Scientist: How does a helical minibinder grip a surface where greasy strand residues lie beside long, charged side chains and a loop that offers mostly backbone? That is the problem at this site on a DUF2190 domain-containing protein from Hyphomicrobiales.

The target sequence is: MSYALNRDIRSFEAASAIGGYLIVAASGTAGAIAAAVAKKGFGVAERVGSEAGQMCDVTVAGMTEVIAGGDLDFDDPVTADDSGRAVKAVAVAGETVRIVGFIRAEGTTGDILPIQVAPSLLVTPA

The 88-residue starting binder is: SSKEFEEAMEIIEGFSRAEILDFILYMMSNSDDFAGFFLSQWDEIVQMSPEELAELMREAAEKEGMELFAELFEEFLEDREEQKAKNQ

The predicted pose of the binder on its target:
């Protein structure tokens, strides 16, 4: 009996090259994913990323690592910036923000940080 | 309603496989319930024909909500039309 893994990894075709440790989301084309744009994302690309047209391994639940796009503290809920890096998710009245997970260490732009991937939606009433 | 759902499915039945996958990924990006449903079957989805995918979408809507499914489809189409307009 193997130990239960803390990570659920699935493979998706990449519409464009995806750097490792970036948040990914639907690209809107070719039935494929891309590095996420701001406030989107359902998972985090594994370290090796992918070339366009290749399959990209994506952590969709559990612990992995992500590139920070700004200052982050332990347990901050995170979403994507415009380049697929993790930034603190901020509630805005009447807005829905995709939370990809919760950061598990402090850091700043460019740091590779542990993240608990647990996709959810932050919906803020008006 | 059931009418909006059936109208959505009629359109989806004319989609290519890639277009169906774009909508599935859209639903996964915008709904935890649909994300869970499709991710649990992702290994099978990547091997499905367009006809099999359309049937799976009926199953998803029946389980997770036909009304939400139809709302997400309308939003998906609006986003797709918006992207086409920006690319002109």
């Amino acid at each position: 009996m193997s130990y239960a893994l803390n990570r659920d990894i699935r493979s998706f075709e990449a519409a464009s090259a995806i750097g490792g440790y970036l948040i990914v989301a639907a690209s809107g084309t070719a039935g494929a994913i891309a590095a996420a744009v701001a406030k989107k994302g359902f998972g985090v690309a594994e370290r090796v990323g992918s070339e366009a047209g290749q399959m990209c391994d994506v952590t969709v639940a559990g612990m992995t690592e992500v590139i920070a796009g700004g200052d982050l503290d332990f347990d901050d809920p995170v979403t994507a910036d415009d380049s697929g890096r993790a930034v603190k998710a901020v509630a805005v009245a009447g807005e829905t923000v995709r939370i990809v997970g919760f950061i598990r260490a402090e850091g700043t732009t460019g740091d590779i940080l542990p993240i608990q991937v647990a996709p959810s939606l932050l919906v803020t009433p008006a | 309603s059931s009418k909006e759902f059936e109208e959505a499915m009629e359109i989806i039945e004319g989609f290519s496989r890639a277009e169906i996958l774009d909508f599935i990924l859209y639903m996964m990006s915008n709904s935890d319930d649909f994300a869970g449903f499709f991710l649990s079957q992702w290994d099978e989805i990547v091997q499905m024909s367009p006809e099999e995918l359309a049937e799976l979408m009926r199953e998803a809507a029946e389980k997770e909500g036909m009304e939400l499914f139809a709302e997400l489809f309308e939003e998906f189409l609006e986003d797709r039309e918006e992207q086409k307009a920006k690319n002109q």

Colleague: Every structure and outcome we discuss is computed, and none is measured. Each mutant makes swaps in the binder and is compared with the working design, the best one so far.

Scientist: What do Asp22Ser, Leu25Ala and Ser31Asp do together?

Colleague: The mutant underperforms badly in silico, with no reliable placement on the target. In the starting binder's second helix, Asp22 hydrogen-bonds to the backbone of target Thr29, Ala30 and Gly31, while Leu25 nestles among target Phe12, Ala26, Gly31, Ala32, Ile33 and Phe42. Shortening both probably sacrifices polar and hydrophobic grip together. Binder Ser31, in a loop, only grazes target Leu121.

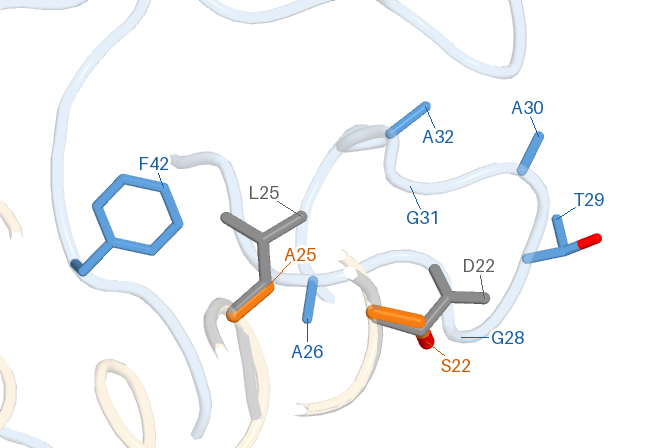
Leu25Ala and Asp22Ser overlaid on the earlier pose near target Ala26, Thr29, Ala30 and Phe42, with old side chains gray, new ones orange and target residues blue. Dashes in these pictures mark polar contacts in a single prediction; the discussion ignores those that don't recur across predictions.

Scientist: And Leu25Phe with Ser31Ala and Asp43Arg?

Colleague: It underperforms by a wide margin, and its docking is uncertain. Binder Ser31 and Asp43 only brush target Leu121 and Arg10, respectively, so I suspect the rigid ring replacing the closely surrounded leucine, though this mutant cannot separate the three.

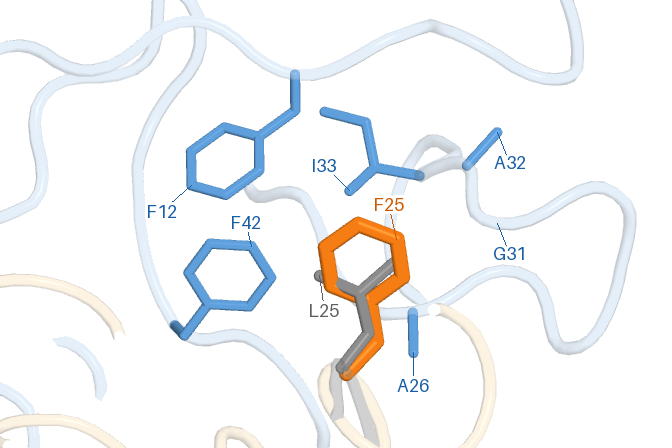
Leu25Phe laid onto the earlier pose, among target Phe12, Ala26, Ile33 and Phe42.

Scientist: What about Met28Leu, Trp42Tyr and Leu53Phe?

Colleague: That set underperforms, without a dependable pose. Binder Met28 and the third helix's Trp42 both lean on target Phe12, and Trp42 hydrogen-bonds to the backbone of target Ser11. Similar chemistry in a different shape may not preserve those contacts. Binder Leu53 has no steady target contact, so any effect there may be indirect.

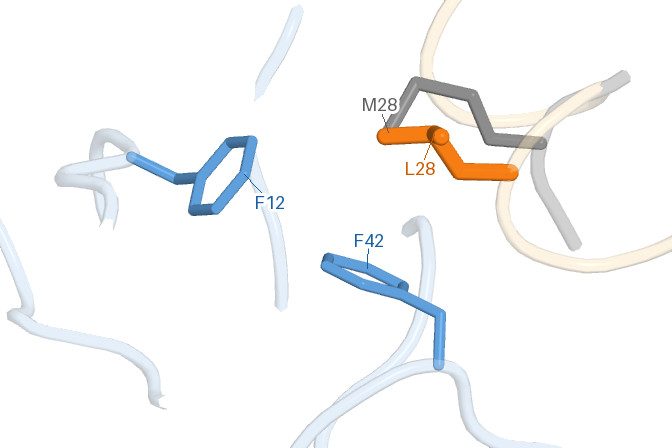
Met28Leu beside target Phe12 and Phe42.

Scientist: Suppose the swaps are Asp22His, Leu25Gln and Asp32Asn.

Colleague: Then it heavily underperforms, and no convincing complex emerges. Glutamine brings a polar amide to a greasy patch, histidine replaces the carboxylate that holds the target loop, and asparagine lacks the charge for binder Asp32's salt bridge to target Arg98. Any of these could contribute.

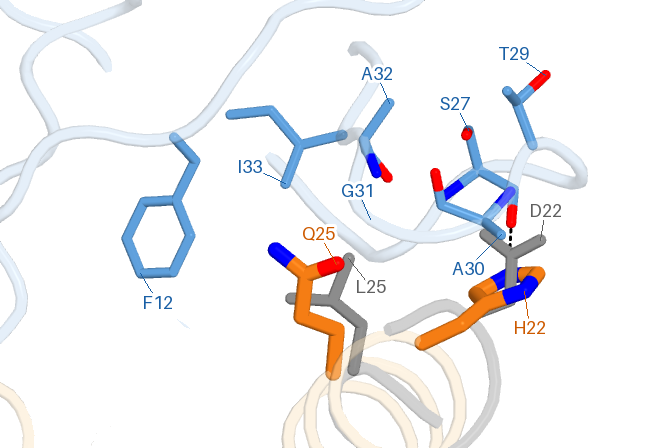
Asp22His and Leu25Gln with target Phe12, Thr29, Ala30, Gly31 and Ile33.

Scientist: How do Leu25Val, Asn30Glu and Leu39Phe fare?

Colleague: They underperform severely in silico, leaving the binder's position unresolved. Valine may reach too little of the hydrophobic patch, and phenylalanine may crowd the spot where binder Leu39 rests on target Val60. Binder Asn30 only skims target Lys40, Arg98 and Leu121, and an acid near those basic residues does not rescue the combination.

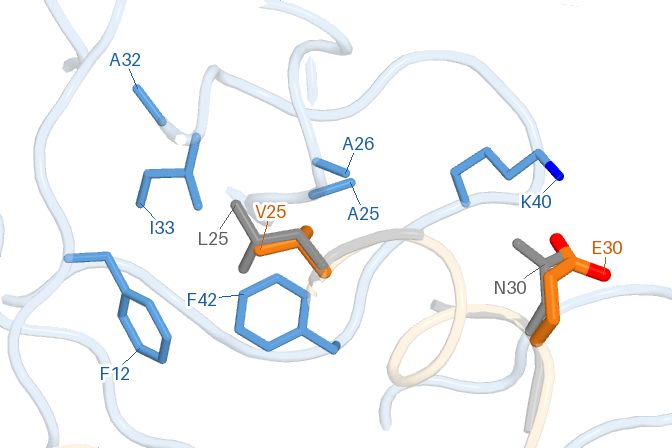
Leu25Val and Asn30Glu overlaid on the earlier pose, with target Phe12, Ile33, Lys40 and Phe42.

Scientist: Take Met28Trp, Leu39Trp and Trp42His.

Colleague: This mutant greatly underperforms and has no trustworthy pose. The original three residues cover target Phe12 and Val60. Adding two bulky indoles while shrinking an existing one plausibly spoils the match between the surfaces.

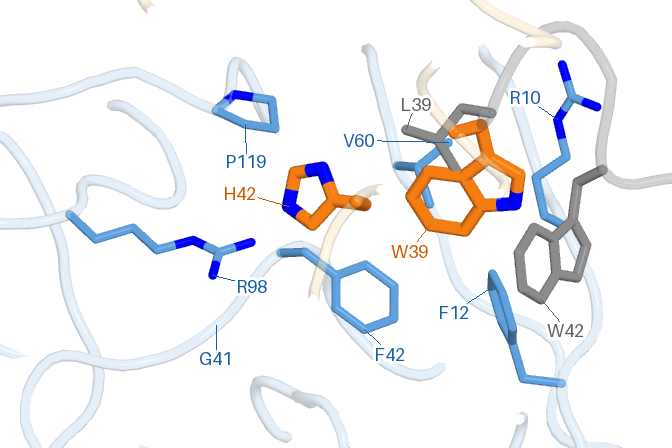
Leu39Trp and Trp42His near target Arg10, Phe12, Phe42 and Val60.

Scientist: What follows from Leu21Val, Ser29Ala and Trp42Lys?

Colleague: Severe underperformance, with no clear docking. Binder Leu21 lies against target Gly31, and binder Ser29 lightly touches target Ala26, Phe42 and Arg98. The biggest chemical change is a charged lysine replacing the indole against target Phe12, but its share of the loss is unknown.

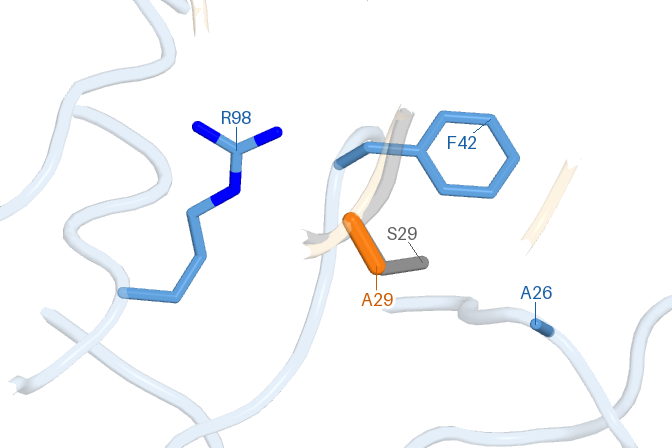
Ser29Ala laid onto the earlier pose beside target Ala26, Phe42 and Arg98.

Scientist: What does Leu25Phe do alone?

Colleague: Even alone it underperforms drastically, and the pose becomes unreliable. Hydrophobicity is evidently not enough. The space bordered by target Phe12, Ile33 and Phe42 seems to suit a branched leucine better than a larger, flat ring.

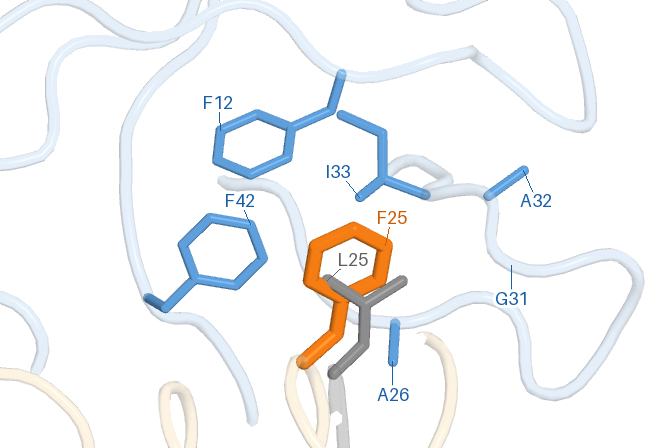
Leu25Phe among target Phe12, Ala26, Gly31, Ala32, Ile33 and Phe42.

Scientist: And Leu21Tyr, Leu39Tyr and Asp43Pro?

Colleague: Together they far underperform the working design, with no settled placement. Tyrosines may be too large where the leucines meet target Gly31 and Val60. Proline, lacking a backbone amide hydrogen, could also distort the third helix beside binder Trp42.

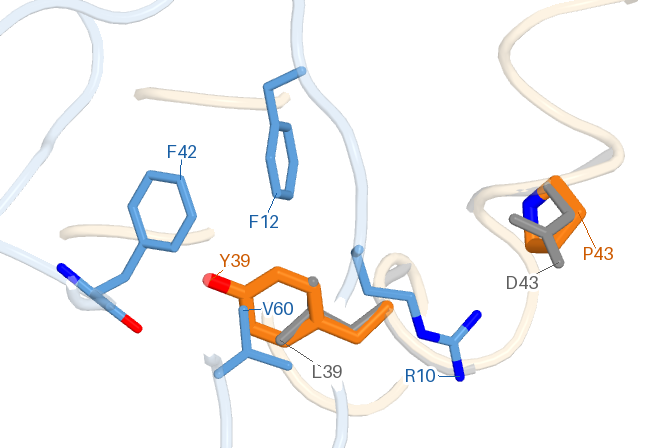
Leu39Tyr and Asp43Pro overlaid on the earlier pose near target Arg10, Phe12, Phe42 and Val60.

Scientist: How about Asn30Val?

Colleague: It strongly outperforms in silico and becomes the working design. Where asparagine made only glancing contacts from the second helix, valine sits against target Lys40, whose long hydrocarbon stem can suit a nonpolar partner. The neighbors gain too: binder Met28 reaches target Phe42, while binder Ser29 meets target Ala25 and forms a backbone-to-backbone hydrogen bond with target Gly41. That suggests this whole stretch seats more closely.

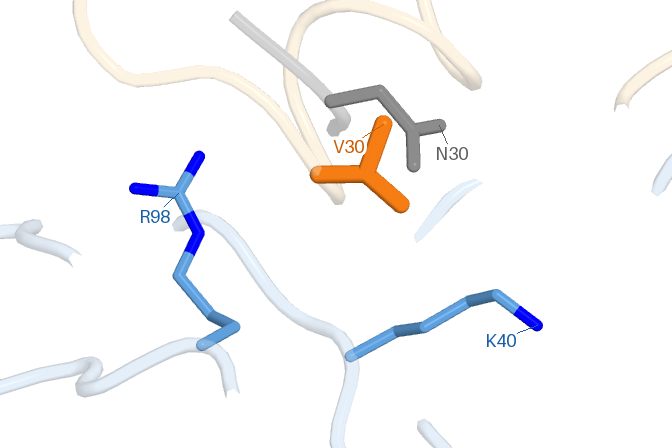
Asn30Val beside target Lys40 and Arg98.

Scientist: With binder Val30 kept, what do Leu21His, Ser29Tyr and Asp43Ala give?

Colleague: A mutant that underperforms sharply and cannot be placed with confidence. Binder Ser29 now fits against target Ala25 and Gly41 and hydrogen-bonds to the backbone of target Ala26. There is probably no room for tyrosine, although the other swaps may matter too.

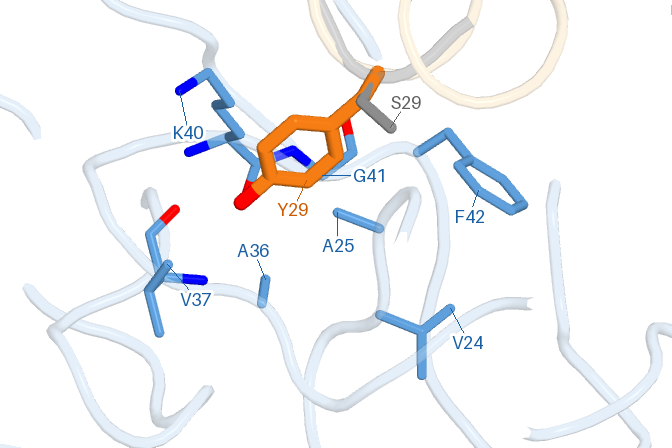
Ser29Tyr laid onto the earlier pose, with target Ala25, Lys40, Gly41 and Phe42.

Scientist: What happens with Val30Trp?

Colleague: It underperforms by a large margin. Tryptophan still lies against target Lys40, as valine does, so the contacts don't explain the loss. A compact side chain may simply be easier to accommodate.

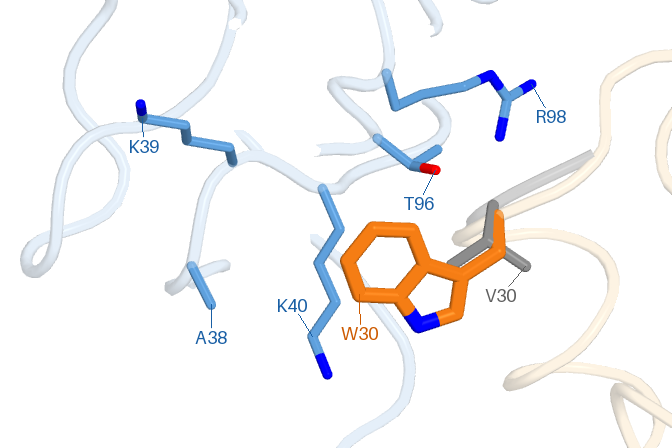
Val30Trp near target Ala38, Lys39, Lys40, Thr96 and Arg98.

Scientist: Consider Ser31Glu, Asp32Pro and Asp79Phe.

Colleague: This mutant outperforms the working design, and all three swaps carry forward. Binder Asp32, by now resting only on target Ser120, becomes a proline touching target Arg98, Pro119, Ser120 and Leu121. Proline is often tolerated at a helix's start, as here in the third. In the fifth helix, binder Phe79 trades aspartate's salt bridge with target Lys40 for packing against target Ala26, Ser27, Gly28 and Lys40. Binder Glu31 loses serine's backbone hydrogen bond to target Arg98 and hardly reaches it. Broader packing seems to outweigh the lost polar contacts, but no single swap can take the credit.

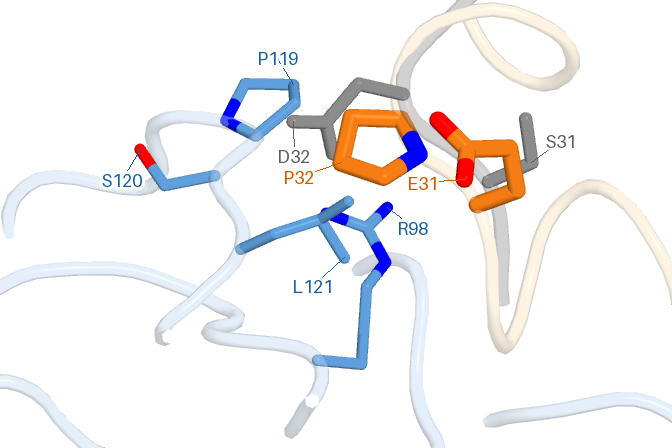
Asp32Pro and Ser31Glu with target Arg98, Pro119, Ser120 and Leu121.

Scientist: From there, what does Pro32Leu do?

Colleague: It comes out about level in silico, so proline stays. Leucine keeps the contacts with target Pro119, Ser120 and Leu121 but drops Arg98, while binder Leu21 regains contact with target Gly31. Proline's special backbone geometry therefore appears dispensable.

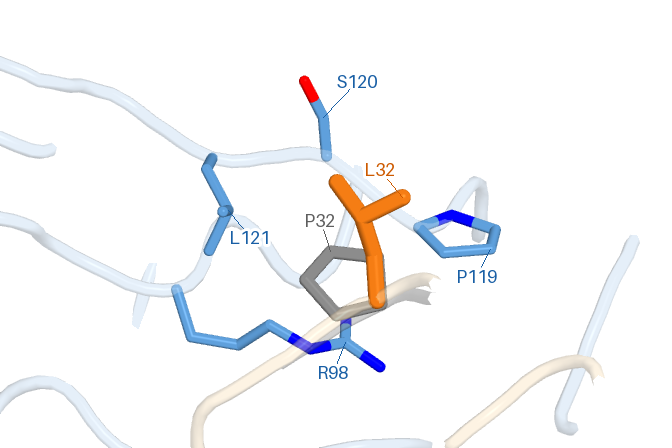
Pro32Leu beside target Arg98, Pro119, Ser120 and Leu121.

Scientist: And Ser29Trp?

Colleague: That swap underperforms enormously, leaving no credible pose. Serine's small side chain hydrogen-bonds to the backbone of target Ala26 and lets the binder's backbone approach target Gly41. An indole probably forces the surfaces apart, consistent with the tyrosine-containing mutant here.

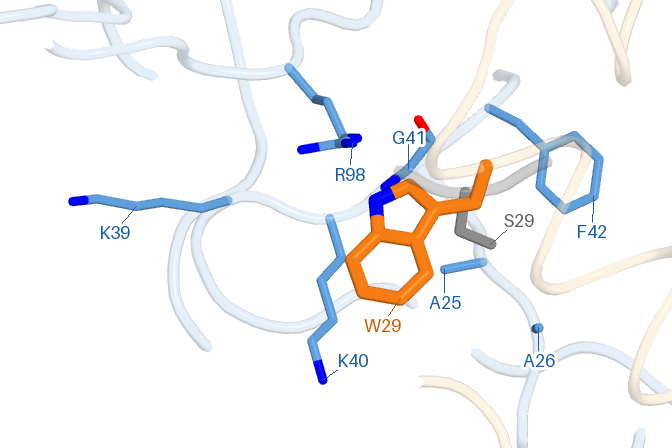
Ser29Trp among target Ala25, Ala26, Lys40, Gly41 and Phe42.

Scientist: Where does Leu25Trp land?

Colleague: It greatly underperforms, and the complex is poorly defined. Leucine fits among target Phe12, Ala26, Ala32, Ile33 and Phe42. Tryptophan, like phenylalanine, likely overfills that space.

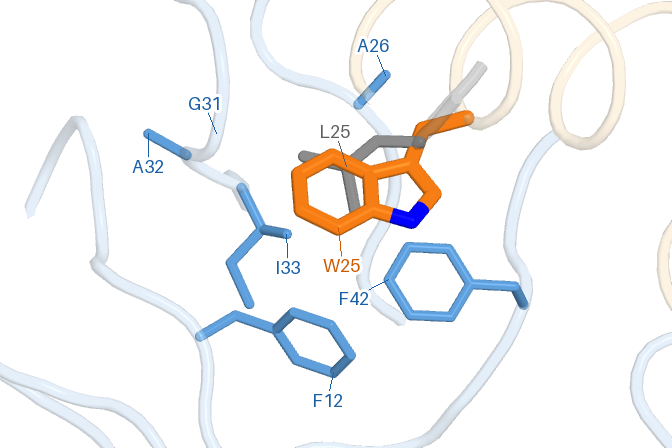
Leu25Trp with target Phe12, Ala26, Ala32, Ile33 and Phe42.

Scientist: And Leu25Val by itself?

Colleague: It also underperforms heavily, though it still docks. Valine touches target Ala26, Gly31 and Phe42 but misses Phe12, Ala32 and Ile33. Binder Asp22 gains packing against target Ala30, while binder Phe79 loses target Lys40. Being one carbon shorter apparently leaves the patch underfilled.

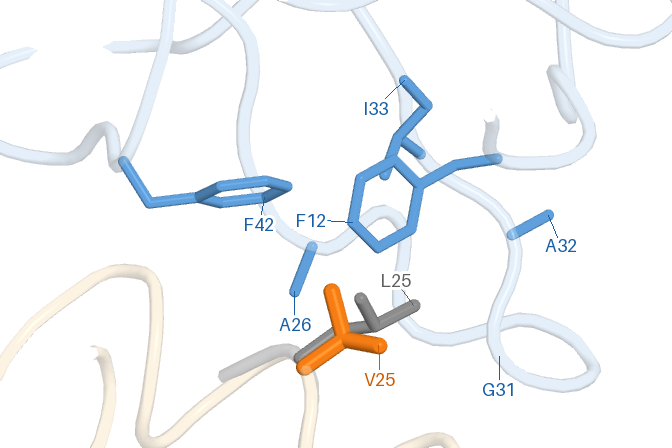
Leu25Val among target Phe12, Ala26, Gly31, Ile33 and Phe42.

Scientist: What about Asp22Tyr?

Colleague: The mutant underperforms badly in silico, with no reliable docking. Aspartate lies against target Gly28 and Thr29, and its compact carboxylate suits the backbone amides of target Thr29, Ala30 and Gly31. A long phenol probably cannot reproduce those hydrogen bonds.

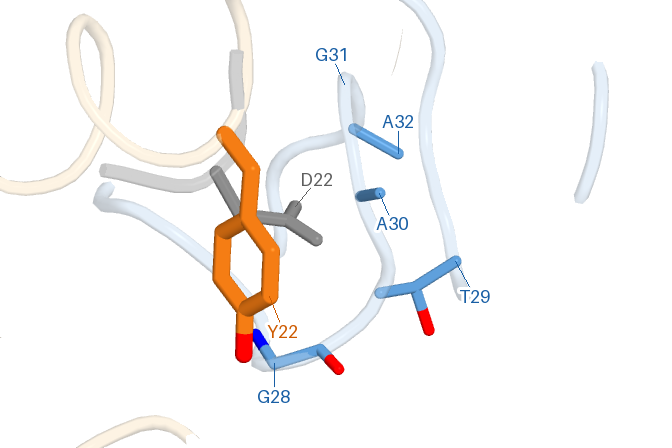
Asp22Tyr beside target Gly28, Thr29, Ala30, Gly31 and Ala32.

Scientist: Which design ranks highest overall?

Colleague: The one carrying Asn30Val, Ser31Glu, Asp32Pro and Asp79Phe. It far outperforms the start in silico, with a confidently predicted interface.

Its sequence is: SSKEFEEAMEIIEGFSRAEILDFILYMMSVEPDFAGFFLSQWDEIVQMSPEELAELMREAAEKEGMELFAELFEEFLEFREEQKAKNQ

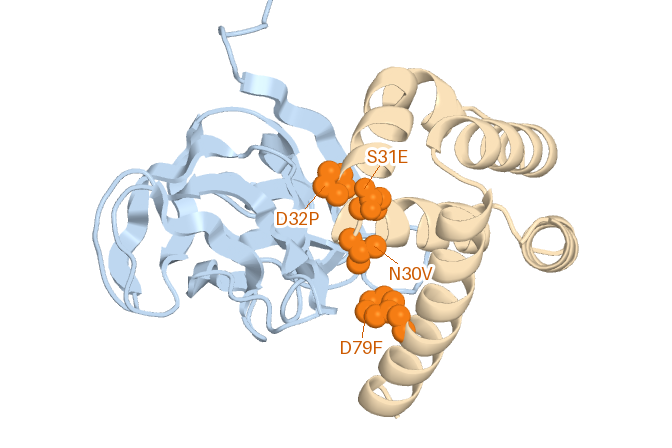
The whole final complex, with the target pale blue, the binder pale orange and side chains that differ from the start as orange spheres.

Scientist: So what does this target want from a binder?

Colleague: The predictions favor a closely fitted second helix: aspartate at 22 for the target loop's backbone, leucine at 25 for the patch around target Phe12 and Phe42, a small serine at 29 where the backbones meet, and a compact valine at 30 against target Lys40.

Around that core, they favor proline or leucine at binder position 32 against target Pro119 through Leu121. Binder Met28, Leu39, Trp42 and Phe79 extend the nonpolar packing, although the evidence for each comes only from combined swaps.

They disfavor aromatic bulk at binder positions 22, 25, 29 and 30, and a shorter side chain at 25. In the modelled core, size and shape matter as much as hydrophobicity.